The binder covers a mostly helical face of the target, a PIN domain-containing protein from Bacteroidota. Leucine, isoleucine and methionine side chains lie among polar and charged ones here, and two short loops complete the surface. The binder is a 93-residue minibinder that meets this face mainly with its first and fourth helices.

The target sequence: MNYLLDTHYLLWTIADTKKISKKTKDIITNSENTIIISSISFWVISGLAIEDIPQICTQMGFYIEPLSHTDSITYHHLKPDYHKDPFDKMLIWQALCNNYTLVTNDEKIKQYKALGLKIL

The starting binder: NIFEFLELLDELSLEEIIKLLKKIIKISKNPKKAKKAKKKIKKVKKEMKKDKKMDEIERILYFIDIKSAIISVMRGDGIDFSVESLKKLIKLQ

Modelled complex:
Amino acid sequence: MNYLLDTHYLLWTIADTKKISKKTKDIITNSENTIIISSISFWVISGLAIEDIPQICTQMGFYIEPLSHTDSITYHHLKPDYHKDPFDKMLIWQALCNNYTLVTNDEKIKQYKALGLKIL
Amino acid sequence: NIFEFLELLDELSLEEIIKLLKKIIKISKNPKKAKKAKKKIKKVKKEMKKDKKMDEIERILYFIDIKSAIISVMRGDGIDFSVESLKKLIKLQ
Repeated sequence: MNYLLDTHYLLWTIADTKKISKKTKDIITNSENTIIISSISFWVISGLAIEDIPQICTQMGFYIEPLSHTDSITYHHLKPDYHKDPFDKMLIWQALCNNYTLVTNDEKIKQYKALGLKIL
Repeated sequence: NIFEFLELLDELSLEEIIKLLKKIIKISKNPKKAKKAKKKIKKVKKEMKKDKKMDEIERILYFIDIKSAIISVMRGDGIDFSVESLKKLIKLQ
């Protein structure tokens, strides 16, 4: 299955694995699953000069997903606006467009299940 | 594998992982990467002094900086990312 990590789960996976349940760790480490990291998450954390994170993701076997121009131009179709954060909404839109399961504990993001968003 | 290596590093405090990087620098055969890693230690320690209370994201980012330096020096020295290598480096109980 294809799992997109939100930005918090990316950071927890790399640097604070105690924050992640055993179930989610088993999913992330299962070689049958594809773990996707959005370039949006790198942009969100880029102000902290941590340019080595993409290399760590590659070493862990994660797939780095760029933000395509197609997803960028169609993003305005994400309605209703349950969530105010544009970066989280971009992650939600990428997950919907690509049929990824979004790994998140954000309660506002869970409202997007009504639009068919799969959440772990 | 590298996930297990990173997971074991998460058992360390920020002070402990900085100490580990200092040990790795001392035995490193790659002076360029060792010098870059020393600069990362100085940067992180300076930022830690400014913070009365470090928020969760800042702590994670400091851990990532130190972890990436560990990975960089170990890779430059041809050291594998195994539980055995980590135990050697930190002398786990």

Every structure and outcome here comes from computation, and none from measurement. Each trial edits the best design so far, the parent, and is compared with it.

Trial 1 is D10E+E56H, and the predicted interface is likely worse than the parent's. In the parent, Asp10 on binder helix 1 hydrogen-bonds to the target's Thr17 and to the backbone of Asp16 and Thr17. Glu56 on binder helix 4 forms a salt bridge with the target's Lys19, though it also lies near the like-charged Asp16. The variant cannot be placed reliably. A longer side chain at 10 may overshoot its partners, and histidine gives up the negative charge at 56, but the two effects cannot be separated.

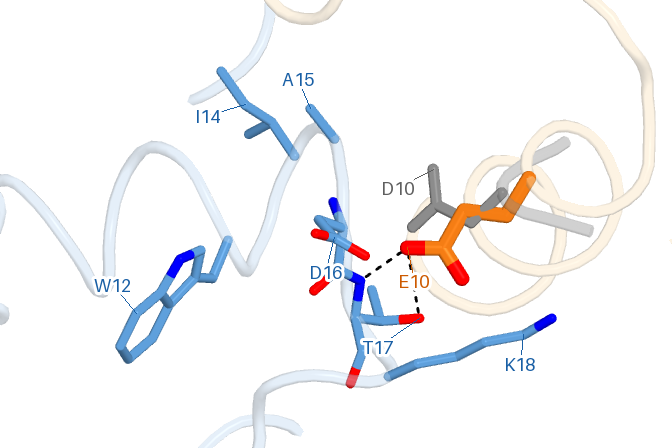
D10E near target residues Ala15, Asp16 and Thr17, with the old side chain gray, the new one orange and the target's residues blue. Dashes in these pictures mark polar contacts in a single prediction; the description keeps to bonds found in a majority of the models.

Trial 2, L61Q, leaves the predicted affinity about where it was. Leu61 on binder helix 4 rests against the target's Leu48 and Ile50. Glutamine keeps the Leu48 contact, loses Ile50 and adds a hydrogen bond to the Leu48 backbone. This looks like an even trade of nonpolar contact for polar, and the parent stays.

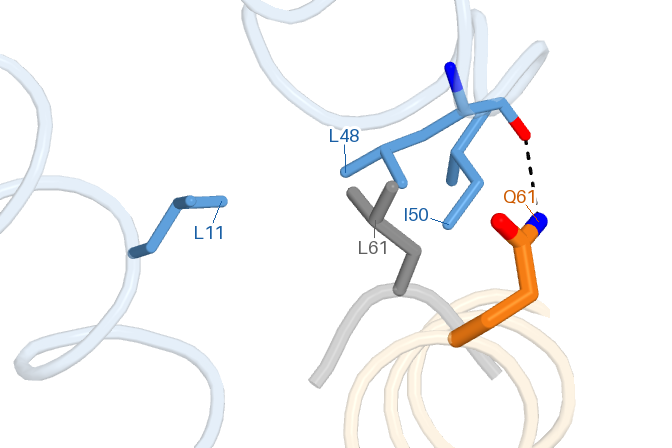
L61Q beside the target's Leu11, Leu48 and Ile50.

With I60F, trial 3, the modelled complex seems more loosely bound. Ile60 on binder helix 4 sits against the target's Leu11, and with phenylalanine there the prediction settles on no dependable arrangement. Both side chains are hydrophobic, so I suspect that the rigid ring is too bulky for the space.

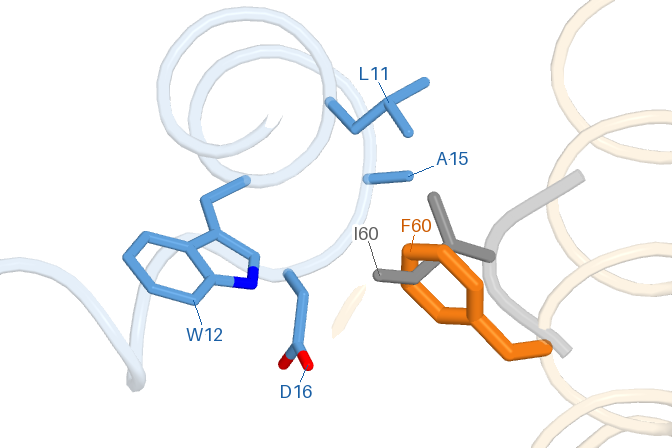
I60F with the target's Leu11, Trp12, Ala15 and Asp16.

Trial 4 is L6K, whose computed interface is likely poorer than the parent's. Leu6 on binder helix 1 lies against the target's Met60, as do the binder's Ile2 and Phe3. The variant's position on the target becomes uncertain, plausibly because a charge has been pushed into this small hydrophobic cluster.

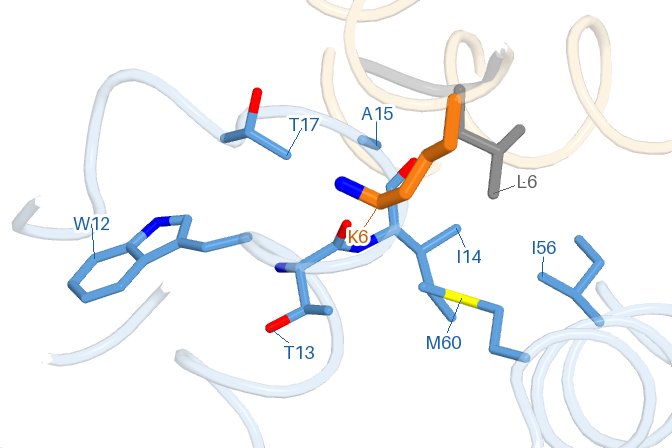
L6K, laid onto the parent's pose, near the target's Thr13, Ile56 and Met60.

Trial 5, D65V, brings a large improvement in predicted affinity. Asp65 on binder helix 4 only grazes the target's Ala49 and Ile50, whereas valine settles against Leu48 and Ala49. Nearby, the binder's Lys43 picks up the target's Leu48 as Leu61 lets go of it, the binder's Ile64 reaches Ala49, and its Ser68 hydrogen-bonds to the target's Gln55. A carboxylate is costly to strip of water beside a nonpolar loop, so the gain probably comes from both removing it and supplying a matching surface. D65V is carried forward.

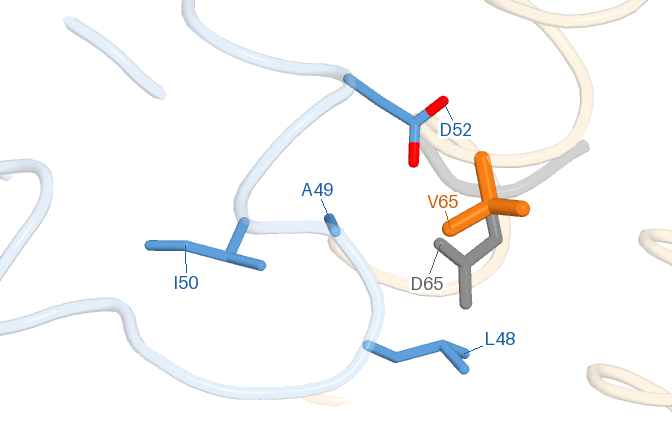
D65V beside the target's Leu48, Ala49, Ile50 and Asp52.

With L61Q+K67Y, both on binder helix 4, the predicted complex in trial 6 seems more tightly bound. In this parent, Leu61 touches only the target's Ala49. Glutamine contacts Gly47 as well and hydrogen-bonds to the backbone of Leu48 and Ala49. At binder position 67, lysine's hydrogen bond to the target's Ile14 backbone gives way to a tyrosine lying against Ala15. The binder's Lys43 and Glu56 also gain hydrogen bonds, to the target's Leu48 backbone and Trp12 respectively, while the bond from Ser68 to Gln55 goes. L61Q made no difference earlier, but that was without Val65, so neither edit can take sole credit. Both enter the parent.

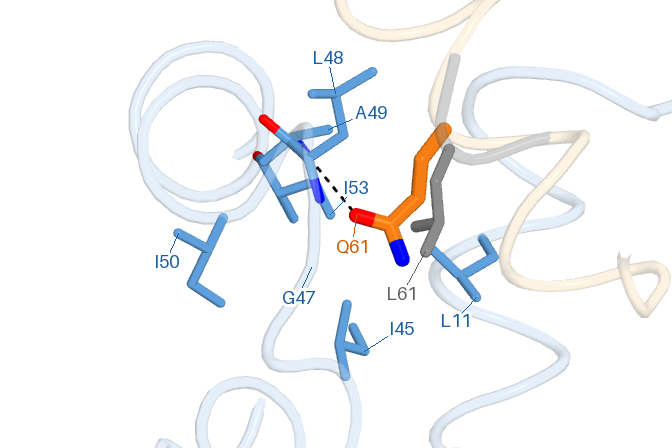
L61Q with the target's Ile45, Gly47, Leu48 and Ala49.

Trial 7 is K43S+Y62K, and the modelled interface is likely as good as the parent's. Lys43 on binder helix 3 and Tyr62 on helix 4 both lean on the target's Leu48, with the lysine also bonded to its backbone. Their replacements hardly reach it. Among other shifts, the binder's Arg59 gains a salt bridge to the target's Asp16 but approaches the like-charged Lys19. Either the lost contacts matter little or the rearrangement offsets them. The pair is not kept.

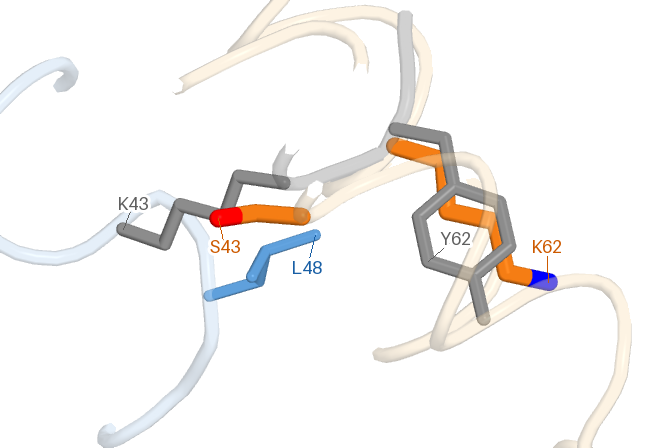
K43S and Y62K around the target's Leu48.

Trial 8, R75Q, shows no real departure from the parent in expected affinity. Arg75 on binder helix 4 lies along the target's Gln59, and glutamine makes a hydrogen bond to the same residue. The positive charge appears dispensable, and the parent is unchanged.

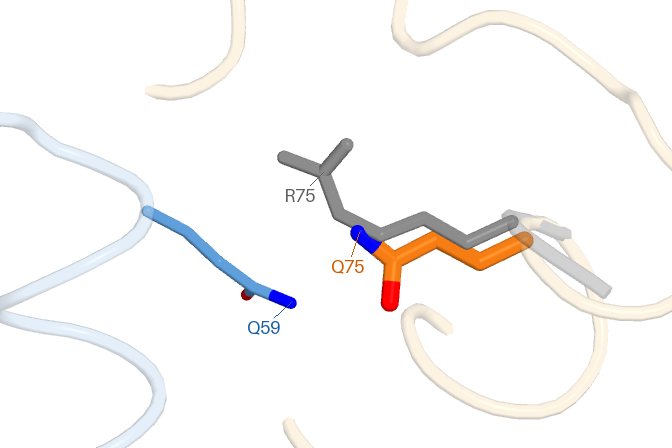
R75Q next to the target's Gln59.

With F3D in trial 9, the complex is predicted to be more loosely bound. Phe3 on binder helix 1 spreads across the target's Thr13, Thr17, Lys25, Thr29 and Met60, and aspartate retains only Thr29. The binder's Asp10 and Ile64 also lose touch with the target's Ala15. A short, charged side chain presumably cannot cover the methyl groups and aliphatic chains that the ring covered.

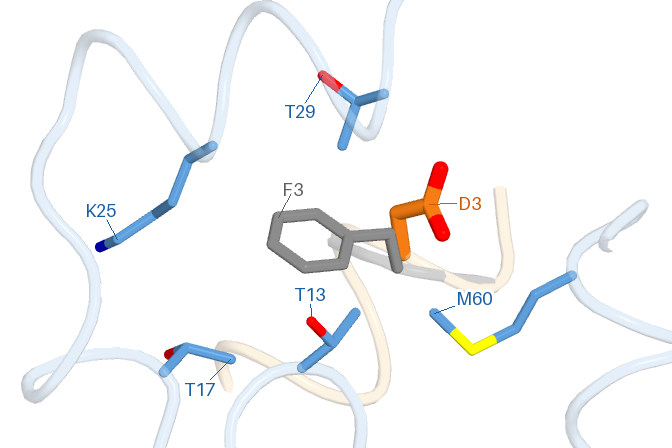
F3D among the target's Thr13, Thr17, Lys25, Thr29 and Met60.

Trial 10 is I17T, with a computed interface likely equal to the parent's. This position is on binder helix 2, and neither side chain makes lasting contact with the target. Even so, the binder's Asp10 loses its contact with the target's Ala15 and its bond to the Asp16 backbone, and comes near the Asp16 charge. That shift can evidently occur without a predicted penalty, which makes it a weak explanation for any outcome. The edit is not retained.

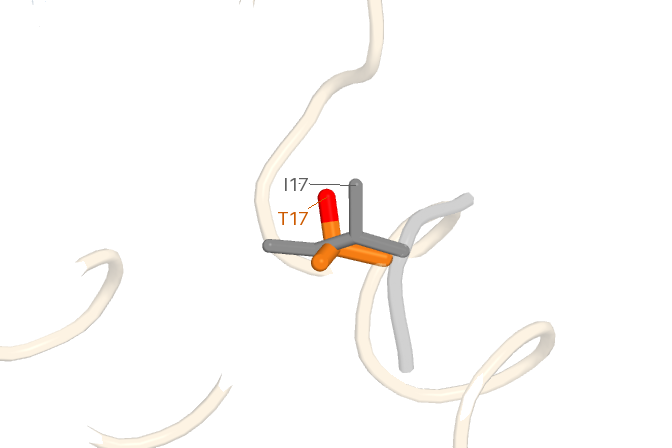
I17T, with no target residue close enough to be drawn.

Trial 11, I60L, leaves the predicted affinity essentially unchanged. On binder helix 4, leucine keeps isoleucine's contact with the target's Leu11 and adds Ala15 and Asp16, while Asp10 shifts as in the previous trial. The extra contacts bring no net benefit, so isoleucine stays. Taken with I60F on an earlier parent, this suggests room for a branched aliphatic side chain but not for a phenyl ring.

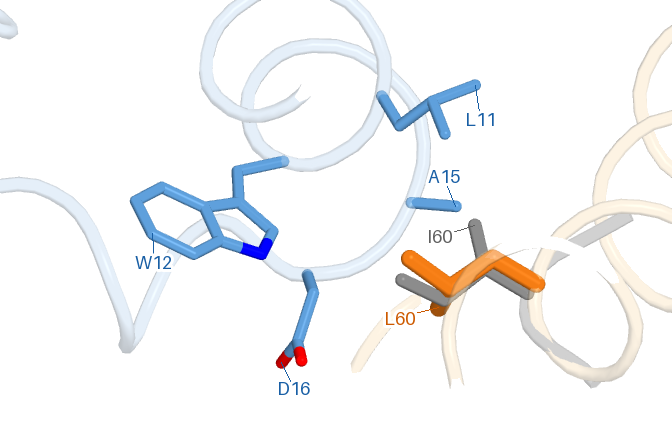
I60L with the target's Leu11, Trp12, Ala15 and Asp16.

With S68R, trial 12, the modelled complex seems less tightly bound. Ser68 on binder helix 4 hydrogen-bonds to the target's Asp52 and touches Ile56. Arginine keeps both neighbors, forms a salt bridge with Asp52 and bonds to Gln55, so the local contacts do not explain the decline. Over on helix 1, the binder's Phe3 loses the target's Thr13 and Asp10 rearranges. Perhaps the long side chain nudges the whole binder out of its seat.

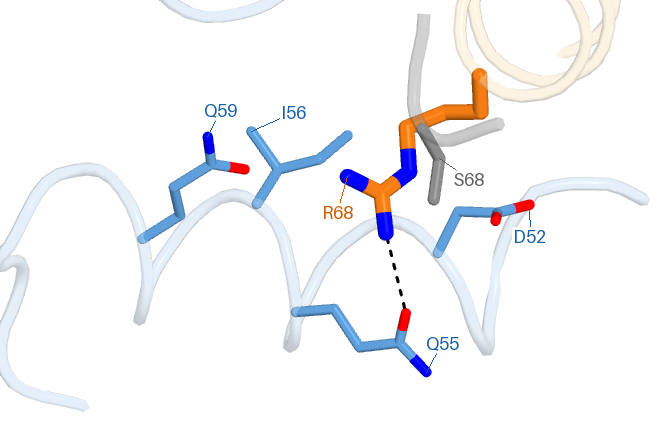
S68R near the target's Asp52, Gln55, Ile56 and Gln59.

Trial 13 is R75M, and its predicted interface is likely on a par with the parent's. Methionine lies against the target's Gln59 much as arginine does. Charged, polar and nonpolar side chains have now fared alike at this spot on binder helix 4, which suggests an undemanding position. Arginine stays.

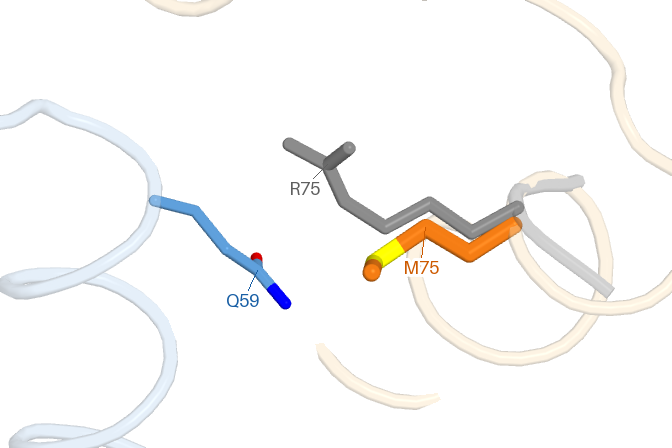
R75M next to the target's Gln59.

Trial 14, D10N, makes no appreciable change to the computed affinity. On binder helix 1, asparagine preserves aspartate's contact with the target's Ala15 and its hydrogen bonds to Asp16 and Thr17, and adds one to the Ile14 backbone. Length and hydrogen bonding seem to matter more here than charge. That would fit trial 1, although the longer glutamate was never tried alone. The parent keeps Asp10.

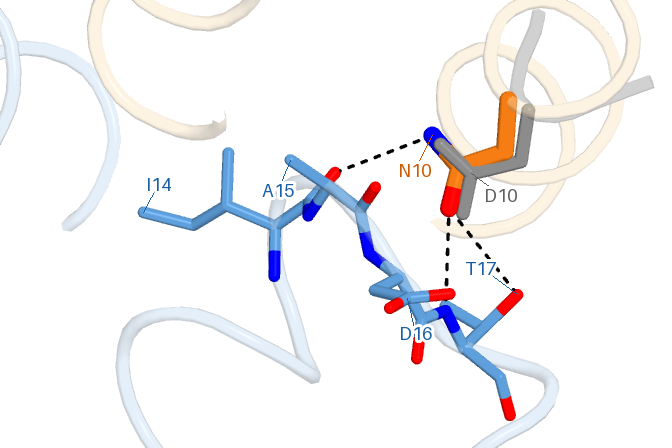
D10N with the target's Ile14, Ala15, Asp16 and Thr17.

With I2N+K40N in trial 15, the predicted complex seems more loosely held. Ile2 on binder helix 1 rests on the target's Gln59 and Met60. Asparagine still touches Met60 and bonds to the Gln59 backbone, but offers less nonpolar surface. On binder helix 3, replacing Lys40 removes a salt bridge with the target's Asp52 and leaves no lasting contact in its place. Either loss could be responsible.

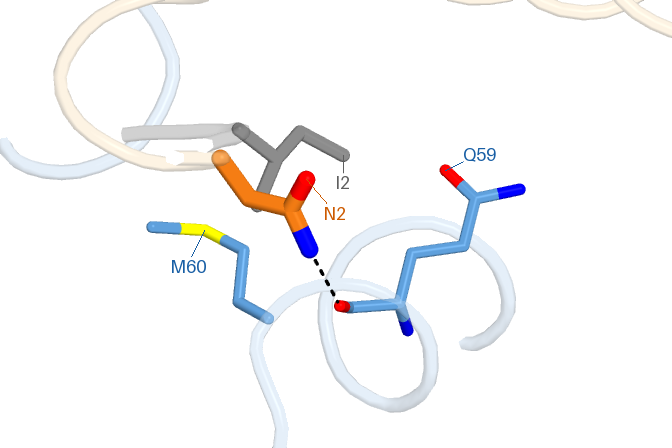
I2N beside the target's Gln59 and Met60.

Trial 16 is Q61L+I64L, and the modelled interface is likely far worse than the parent's. Both sit on binder helix 4, where Gln61 bonds to the backbone of the target's Leu48 and Ala49, and Ile64 nestles among the target's Ile14, Ala15, Ala49 and Ile53. No trustworthy placement emerges for the variant. Leucine cannot make glutamine's side-chain hydrogen bonds, but earlier parents carried Leu61 and still found their site. I therefore suspect the changed branching at 64, though no trial isolates it.

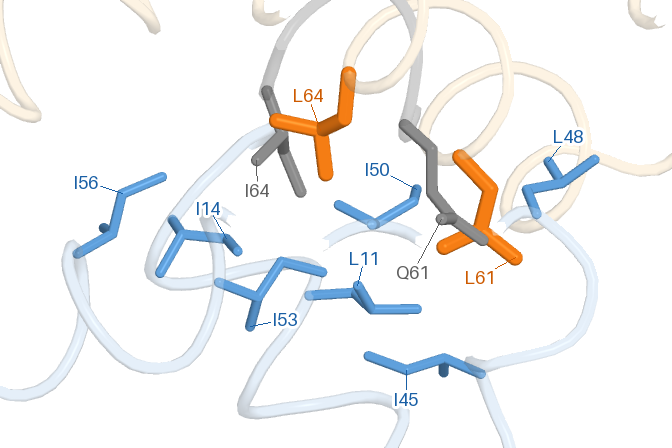
Q61L and I64L among the target's Ile14, Leu48, Ile50 and Ile53.

Trial 17, I2F, improves on the parent in predicted affinity. On binder helix 1, phenylalanine meets the same target residues as isoleucine, Gln59 and Met60, and Phe81 in a binder loop now reaches Gln59 too. The binder's Ser68 loses the target's Ile56, and Asp10 makes its familiar shift. The broader ring probably covers this patch more fully, and methionine is a good partner for aromatic side chains. I2F is kept.

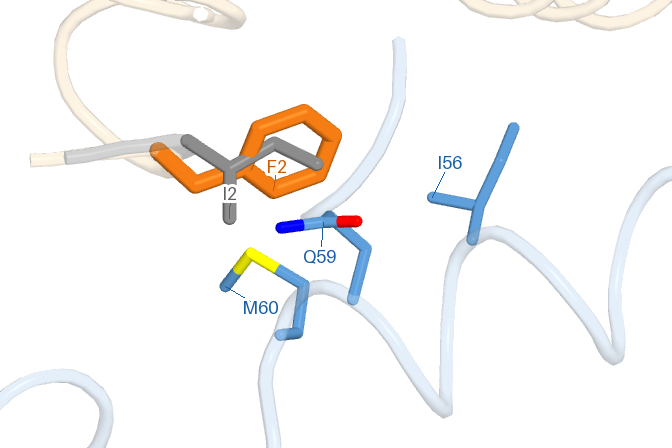
I2F with the target's Ile56, Gln59 and Met60.

The best design overall is thus I2F+L61Q+D65V+K67Y. It is predicted to bind far better than the starting binder, and its interface is modelled with confidence.

Its sequence: NFFEFLELLDELSLEEIIKLLKKIIKISKNPKKAKKAKKKIKKVKKEMKKDKKMDEIERIQYFIVIYSAIISVMRGDGIDFSVESLKKLIKLQ

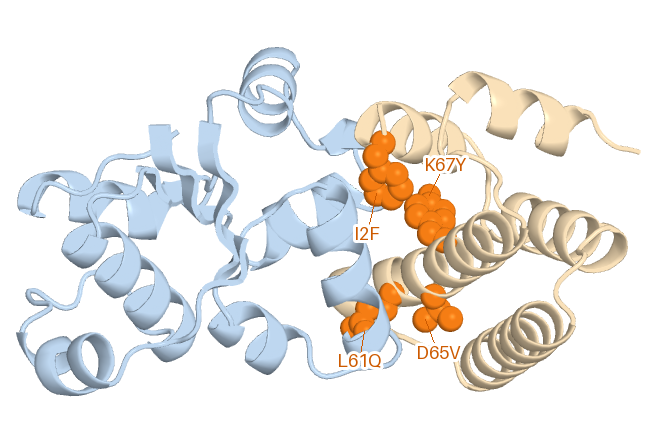
The whole final complex, with the target pale blue, the binder pale orange and the side chains that differ from the start as orange spheres.

For this target, the predictions favor nonpolar cover in two places. Around the target's Met60, that means aromatic rings at binder positions 2 and 3 and leucine at 6. Along binder helix 4, it means valine at 65 against the target's Leu48 and Ala49, isoleucine or leucine at 60 against Leu11 and, less certainly, isoleucine at 64 between Ile14 and Ile53. Gln61, bonded to the target's loop backbone, and Tyr67, over its Ala15, are favored as a pair.

The polar contacts appear to need short side chains: aspartate or asparagine at binder position 10 for the target's Asp16 and Thr17, and serine at 68 for its Asp52. The binder's Lys40 and Glu56 make salt bridges that seem prudent to keep, though neither was changed alone. Binder positions 17 and 75 look permissive, as do 43 and 62 when changed together. The predictions argue against aspartate at 3 or 65, lysine at 6, phenylalanine at 60 and arginine at 68, even though that arginine adds a salt bridge.